# An antibody Fv against a sigma-70 domain protein

The target is an RNA polymerase sigma-70 domain-containing protein from Gracilibacteria bacterium.

Target sequence: MIEDNNTLRPDQFAEKNTLRKNLDMILNMLDDREAKIVKMRYGIDGPRYTLEQVGEEFNVTRERVRQIEQKVIQKLKEHAGLQKILGIEDDIAKMEQNQIKGKK

Starting Fv, numbered sequentially along each chain: VH: QVQLQESGPGLVKPSETLSLTCAVSGYSISGDLDWGWIRQPPGKGLEWIGSITSKGRTYYNPSLKSRVTISVDTSKNQFSLKLSSVTAADTAVYYCAGIDWIKGLIPNWGQGTLVTVSS VL: QSVLTQPPSVSAAPGQKVTISCSGSSSNTGTLAASWYQQLPGTAPKRLIYDASRRASGIPDRFSGSKSGTSATLGITGLQTGDEADYYCGTDEGLYNLVFGGGTKLEIK

Predicted structure:
């Protein structure tokens, strides 16, 4: 007997769990503060923050935050299994895009 | 106030392993900073050696990476450097450091210890 | 391989001002947001500036930093004899690698 409240089909449930596991793998490649920046910027486990807001949190400029993001992305591309990790970032971007609706 | 103090032999023979320890006081080594080593040959500039993150991951200067091991001992609040197969070119003052990767700076430096590589 | 280029030396009289340049070529990051360190004779380096222009805690405002393109500049006004030191710029390259300039010796004459 399957509960039908908020009914995720088995394949939808597995996809959500797979996306979360892939996200955790990416975050475990980072130190805790770099991971926090990524989480804040993409709204993972909390609200989404702008570059300026993250900069205020860490007492650096928005340009520094942008540079950190790009270095994190570039580092993940250099890691073993790069194509799979890049697919994880694409999945995260799609999740955030769906959340934001059609804003250009 | 983070304080860092290097210790280890001041003289190492060629081909042997240089081994240094950095004692951290006033701050938990498991805190927000990363920990690393910088060296400075006499009369020369600063050279990055490598670091260890709060999760225990190590990152090394590519020019040295085959010879470097950095490790942490959380129970002693210390971290260490081993540099294998040394030559006279490895003679330098070695600094341990706390590293803030968010700001891209080294807020805390040890006092430095001279290691001479000589027969 | 990223290289940060500094002049080997600069000199100025007490009370004057000086600038020290740091030039890099980084196409991946855009502008050079350098950190700066002072190394007094016989001592460890001390942080001065980070993120191009932000002073570290406890650093007097006569020390300033700026950036333009792939260059960064350390400015020191009201020079004192105690400012005679070596000055290094630094920046991260990749996520967990630091690169330093060759250093600039400041002589107070």
């Amino acid at each position: 007997m399957i509960e039908d409240n908020n009914t995720l089909r088995p394949d939808q449930f597995a996809e959500k769990n797979t996306l979360r596991k892939n996200l955790d793998m990416i975050l475990n490649m980072l130190d805790d503060r770099e991971a926090k920046i990524v989480k804040m910027r993409y709204g993972i486990d909390g609200p989404r923050y702008t570059l300026e807001q993250v900069g205020e949190e860490f007492n650096v400029t928005r340009e520094r935050v942008r540079q950190i993001e790009q270095k994190v992305i570039q580092k993940l591309k250099e890691h073993a299994g790069l194509q799979k990790i890049l697919g994880i970032e694409d999945d995260i971007a799609k999740m955030e895009q769906n959340q934001i609706k059609g804003k250009k | 106030q983070v304080q860092l103090q290097e210790s280890g032999p001041g003289l190492v023979k060629p081909s042997e392993t240089l081994s240094l320890t950095c004692a951290v006081s006033g701050y938990s080594i498991s805190g927000d900073l990363d920990w690393g080593w910088i060296r400075q040959p006499p009369g020369k500039g600063l050279e990055w050696i490598g670091s260890i993150t709060s999760k225990g991951r190590t990152y090394y200067n590519p020019s040295l990476k085959s010879r470097v091991t950095i490790s942490v001992d959380t129970s002693k609040n210390q971290f260490s450097l081993k540099l294998s197969s040394v030559t006279a070119a490895d003679t330098a003052v070695y600094y341990c450091a706390g590293i803030d990767w968010i700001k891209g700076l080294i807020p805390n430096w040890g006092q430095g210890t001279l290691v001479t590589v000589s027969s | 391989q990223s290289v940060l280029t500094q002049p080997p030396s600069v000199s100025a009289a007490p009370g004057q001002k000086v600038t020290i340049s740091c030039s890099g070529s980084s196409s991946n990051t855009g502008t050079l947001a350098a950190s700066w360190y002072q190394q007094l004779p016989g001592t460890a380096p001390k942080r001065l500036i980070y993120d191009a222009s932000r002073r570290a805690s406890g650093i007097p405002d006569r020390f300033s930093g700026s950036k333009s393109g792939t260059s960064a500049t350390l400015g020191i006004t009201g020079l004192q004899t105690g400012d005679e030191a070596d000055y290094y710029c630094g920046t991260d390259e990749g996520l967990y690698n630091l690169v330093f300039g060759g250093g600039t010796k400041l002589e107070i004459k």

The structures here are computed, and every effect on binding is a prediction drawn from them, not a measurement.

## Charged residues across the interface

The first candidate, VH D100->E / VL D51->M, gives a large predicted loss. In the starting design, our incumbent, VH D100 forms a salt bridge with target R33. VL D51 hydrogen-bonds to the side chain and backbone of target T61 and rests against target R64.

Glutamate keeps the charge but carries it farther out, while methionine gives up the carboxylate altogether. The candidate has no reliable docked structure, and either replacement could be responsible.

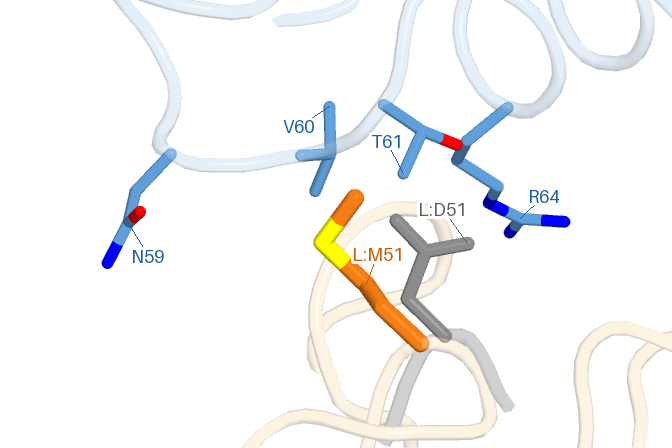
VL D51->M overlaid on the incumbent's pose near target T61 and R64, with the old side chain gray, the new one orange and target residues blue. Here and below, any dashes link polar atoms that lie close in one sampled model; the text goes by what most predictions agree on, which may be fewer bonds.

With VH Y59->V / VL D92->W, predicted affinity falls sharply. VH Y59 only grazes target M29, but VL D92 forms salt bridges with target R64 and K71. A bulky, neutral indole cannot pair with those charges in the same way. That makes it the likelier culprit, although the replacements are not separated and the Fv's placement becomes uncertain.

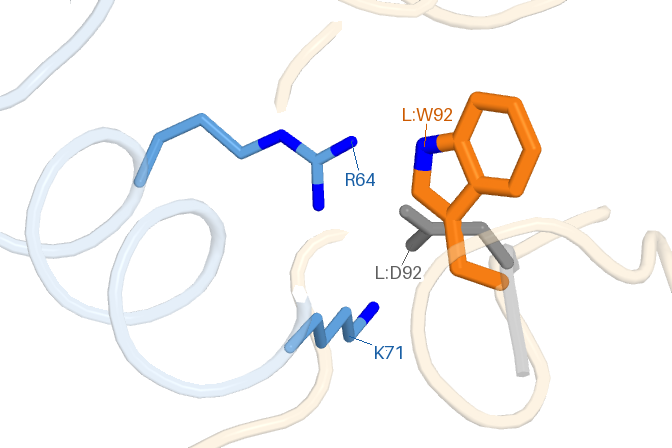
VL D92->W superimposed on the incumbent's pose, beside target R64 and K71.

VH D34->Y / VL D51->E leaves predicted affinity about level, so the incumbent stays. VH D34 sits near the like charge of target D31, whereas tyrosine lies against that residue and hydrogen-bonds to it and to target E34. The VL glutamate preserves the bonds to target T61.

Elsewhere, VH K55 loses its bond to the backbone of target L27, and VL Y50 its bond to the side chain of target N59. The gains and losses may simply cancel.

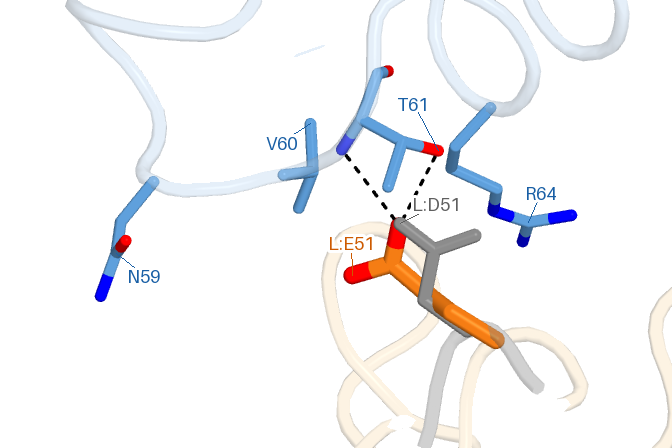
VL D51->E with target V60, T61 and R64.

VH S30->T makes no appreciable difference to predicted binding. Neither serine nor threonine holds a steady contact at this CDR-H1 position, so the extra methyl group presumably has nothing to work against. The bond from VH K55 to target L27 disappears again, at no evident cost.

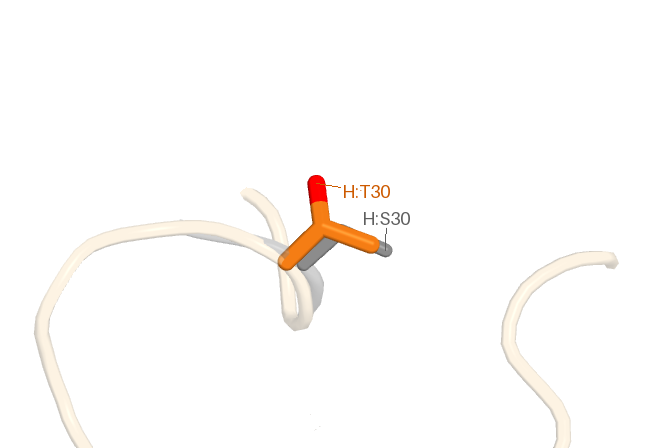
VH S30->T, with the old binder overlaid on the new pose and no target residue near enough to draw.

On VH D34->N / VH D100->L, the modelled interface deteriorates badly. Asparagine should relieve the repulsion from target D31, but leucine removes the charge that pairs with target R33. No convincing complex emerges. Since VH position 34 has already tolerated a neutral residue, suspicion falls mainly on the leucine.

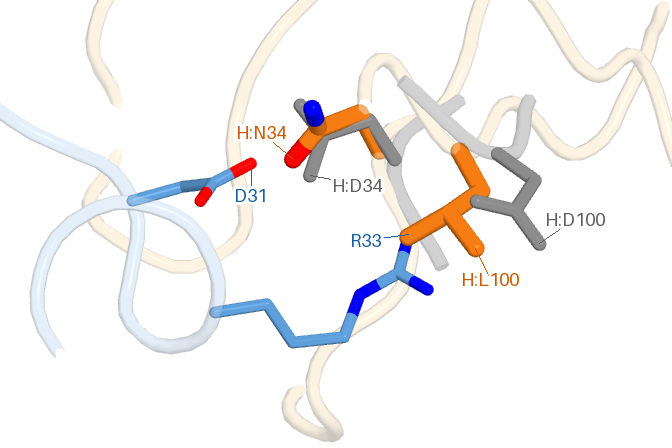
VH D34->N / VH D100->L laid over the incumbent's pose, with target D31 and R33.

VH D100->R, on its own, produces a large predicted loss. It puts a positive charge where aspartate pairs with target R33, and the Fv no longer settles into a dependable pose. Repulsion is a reasonable reading. Size may matter too, since the candidate carrying glutamate here also fares poorly, albeit with a second replacement.

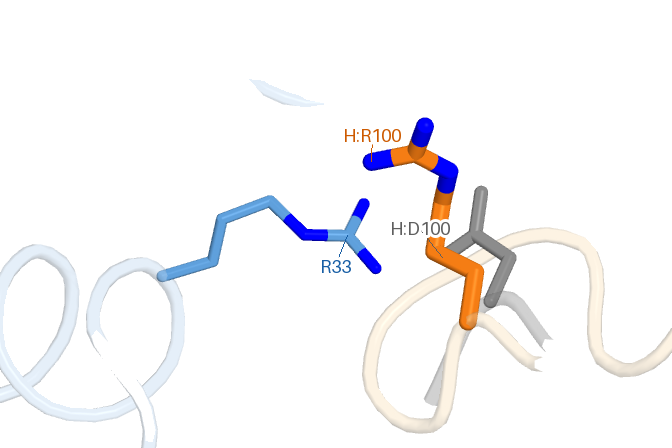
VH D100->R superimposed on the incumbent's pose, next to target R33.

Next comes VH K55->W / VL D51->N, and predicted affinity falls steeply. VH K55 forms a salt bridge with target D32, hydrogen-bonds to the backbone of target L27 and L30, and leans on L30. Tryptophan may be too bulky for that spot, or asparagine may be a poorer partner than a carboxylate for target T61. With both changed and no trustworthy structure, we cannot tell.

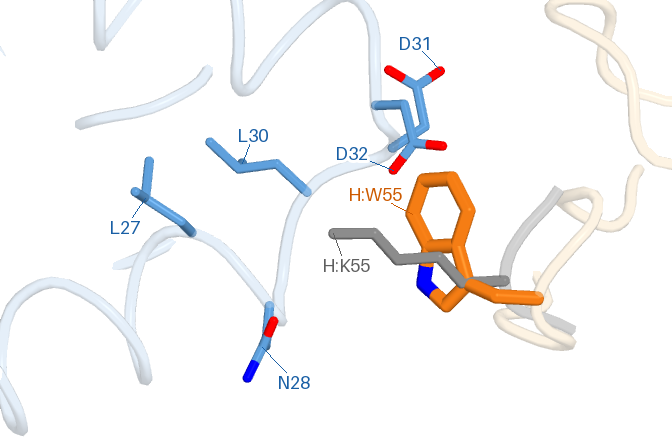
VH K55->W overlaid on the incumbent's pose, near target L27, L30 and D32.

## Around target N59 and V60

VH K103->D brings a large predicted loss. The lysine lies against target V60, presumably using its long hydrocarbon stem. Aspartate is shorter and reverses the charge in a loop that already carries VH D100, which could disturb CDR-H3. The new pose is unreliable, and the lost packing alone hardly explains so large an effect.

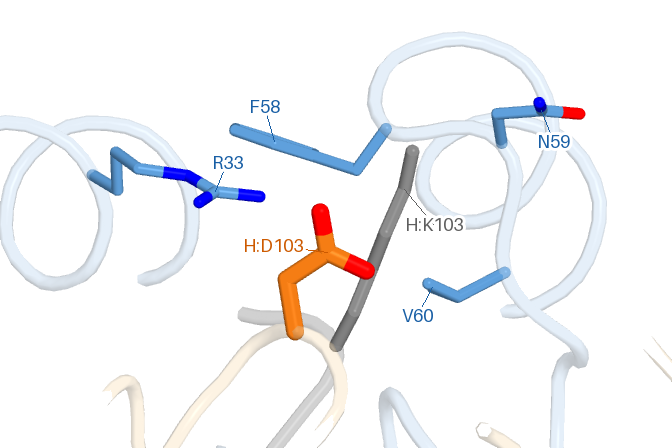
VH K103->D with target R33, F58, N59 and V60.

For VH I99->V / VL Y50->R, predicted affinity is essentially unchanged. VH position 99 has no lasting contact with either residue in place. The framework residue VL Y50 hydrogen-bonds to both backbone and side chain of target N59, and arginine retains only the backbone bond. The side-chain bond therefore looks dispensable. The starting design remains the incumbent.

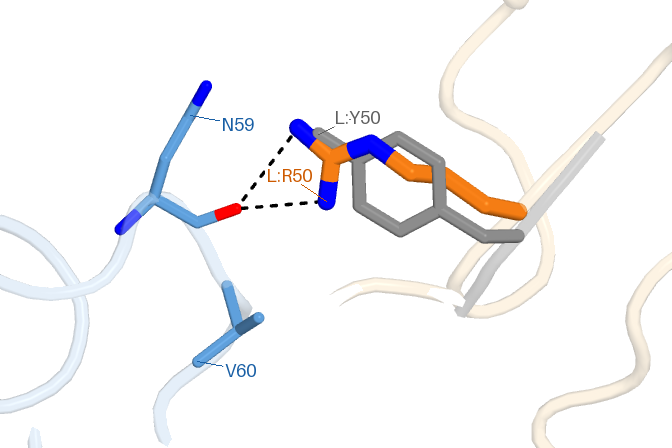
VL Y50->R beside target N59 and V60.

## CDR-H2 and the other loops flanking CDR-H3

With VH K55->G, predicted affinity rises sharply, and this candidate becomes the incumbent. Glycine gives up all the lysine's contacts with target L27, L30 and D32 and makes no steady ones itself.

The neighbouring loops, however, change partners. Target R33 now forms its salt bridge with VH D34 instead of VH D100, and VH D34 is no longer close to target D31. VH W101 settles against target R33 and E34, while VH D32 loses its packing against that arginine. Removing the side chain, or freeing the backbone, plausibly lets the Fv seat better. That would fit the poor showing of the candidate with tryptophan here.

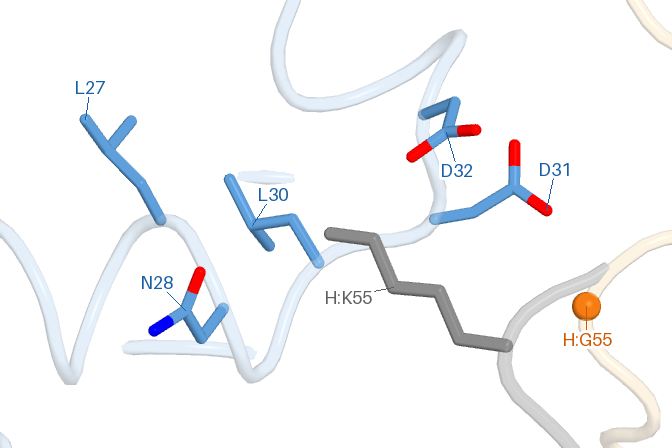
VH K55->G with target L27, N28, L30, D31 and D32.

Built on that glycine design, VH R57->W / VL L95->I makes the modelled interface deteriorate markedly. VH R57 hydrogen-bonds to the backbone of target M29, despite lying near the like charge of target K75. Tryptophan merely rests on the methionine. In VL, leucine lies against target K71, whereas the beta-branched isoleucine meets target Q74 and K75.

Target R33 also loses its bridge to VH D34 and its packing with VH W101. Either replacement could contribute.

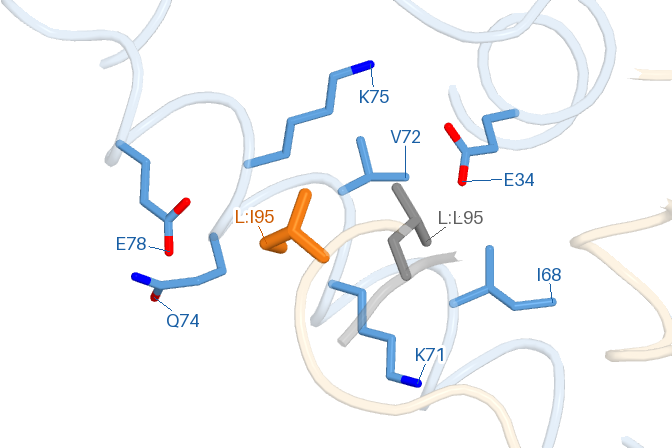
VL L95->I among target K71, V72, Q74 and K75.

VH R57->I alone gives a predicted loss. Isoleucine removes the repulsion from target K75 and touches target M29, but its side chain cannot donate the hydrogen bond. VH D34 leaves target R33 for the vicinity of target D31, and VH W101 comes off target R33 and E34. The new hydrophobic contact apparently does not pay for these changes.

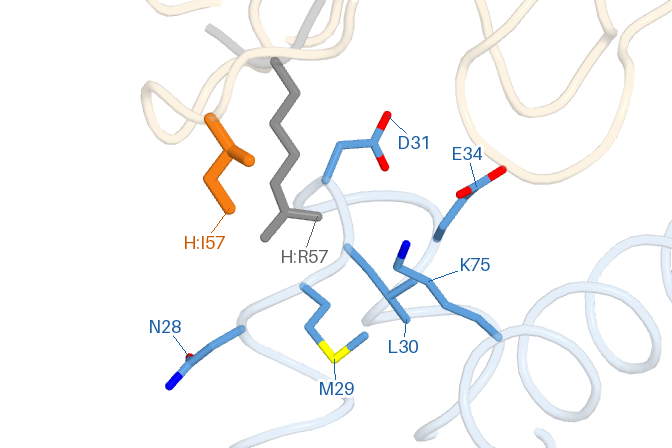
VH R57->I with target N28, M29 and K75.

Predicted affinity falls a long way with VL G94->Y / VL Y96->K. In the incumbent, the backbone of VL G94 hydrogen-bonds to target K71, and VL Y96 both bonds to and lies against target E34. Replacing glycine may strain CDR-L3, and lysine, though complementary in charge to glutamate, lacks the ring's flat surface. No credible docking is available to distinguish these possibilities.

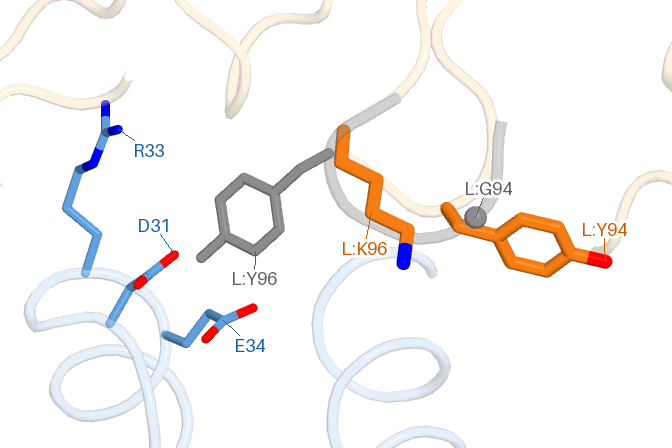
VL G94->Y / VL Y96->K with target D31, R33 and E34.

VH D32->G / VL T31->D comes out as a predicted loss. The VH backbone bond to target R33 survives the change to glycine. VL T31 only brushes target E63 and Q67, whereas the aspartate bonds to Q67 through its own backbone. VH I102 also gains contact with target I68. These contacts do not account for the result.

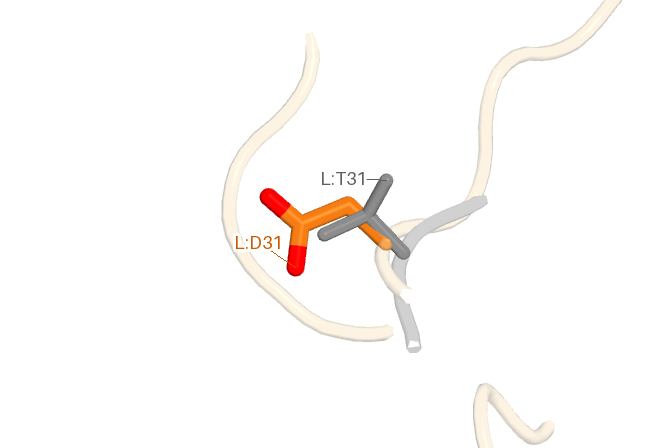
VL T31->D, with the old binder superimposed on the new pose and no target residue within drawing distance.

With VH R57->L, predicted affinity falls. Like isoleucine, leucine trades the backbone hydrogen bond at target M29 for nonpolar contact. Target R33 switches back from VH D34 to VH D100, and VH W101 again loses its packing against target R33 and E34. An aliphatic side chain alone seems an inadequate substitute for this arginine.

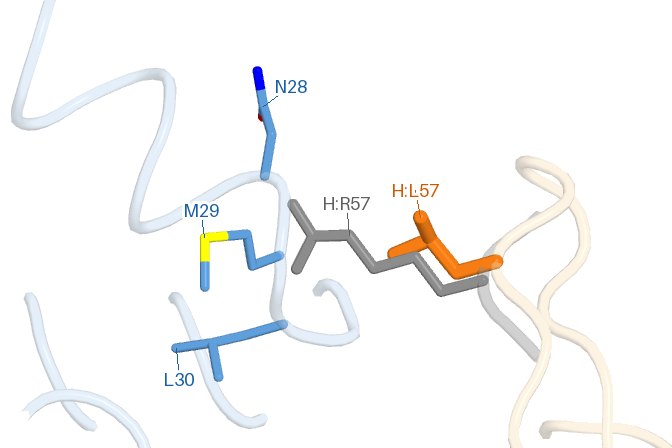
VH R57->L near target N28, M29 and L30, with the old binder laid over the new pose.

VH R57->Y / VL A33->L yields a predicted gain and becomes the incumbent. Tyrosine spreads across target N28 as well as M29. VL A33 scarcely reaches target Q67, but leucine fits against target E63, R64 and Q67, whose long side chains offer hydrocarbon surface beneath their polar tips. VH S54 also gains a hydrogen bond to target D32.

Target R33 loses its contacts with VH D34 and W101, as with every other replacement of VH R57, so that arrangement is evidently not essential. Broader packing probably compensates, but neither replacement is tested alone and the credit cannot be divided.

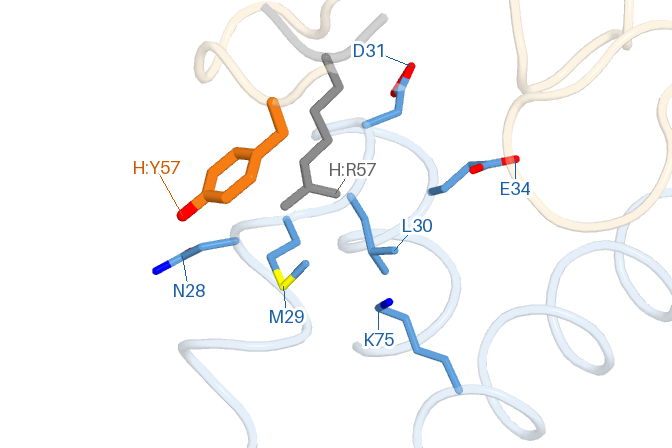
VH R57->Y with target N28, M29, L30 and K75.

## The interface as a whole

The best design overall carries VH K55->G / VH R57->Y / VL A33->L. It shows a large predicted gain over the start, though confidence in its modelled interface is only moderate.

Final Fv: VH: QVQLQESGPGLVKPSETLSLTCAVSGYSISGDLDWGWIRQPPGKGLEWIGSITSGGYTYYNPSLKSRVTISVDTSKNQFSLKLSSVTAADTAVYYCAGIDWIKGLIPNWGQGTLVTVSS VL: QSVLTQPPSVSAAPGQKVTISCSGSSSNTGTLLASWYQQLPGTAPKRLIYDASRRASGIPDRFSGSKSGTSATLGITGLQTGDEADYYCGTDEGLYNLVFGGGTKLEIK

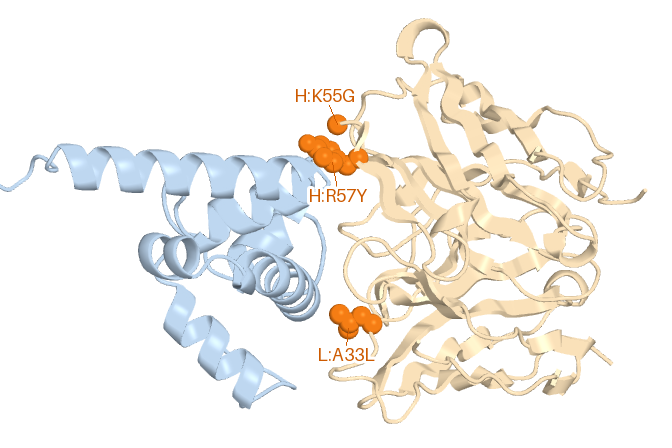
The whole final complex, with the target pale blue, the binder pale orange and side chains that differ from the start as orange spheres.

The predictions favor a hydrophobic centre bordered by well-placed acids. VH I102, never varied here, nestles among target R33, E34, I37, F58 and V60. Aspartates at VH 100 and VL 92 pair with target R33 and with target R64 and K71, respectively. A carboxylate at VL 51 holds target T61, and VL Y50 and R54 hydrogen-bond to target N59. VL L95 lies along target K71, V72 and K75, while VL Y96 offers a ring and a hydroxyl to target D31 and E34.

Around that core, the models prefer glycine at VH 55, the only replacement to give a gain by itself, and tyrosine at VH 57 together with leucine at VL 33. They argue against reversing the charge at VH 100 or 103, and against an aliphatic residue alone at VH 57. Less directly, because the evidence comes from paired replacements, they also discourage removing the acids at VL 51 and 92 or altering VL 94 to 96.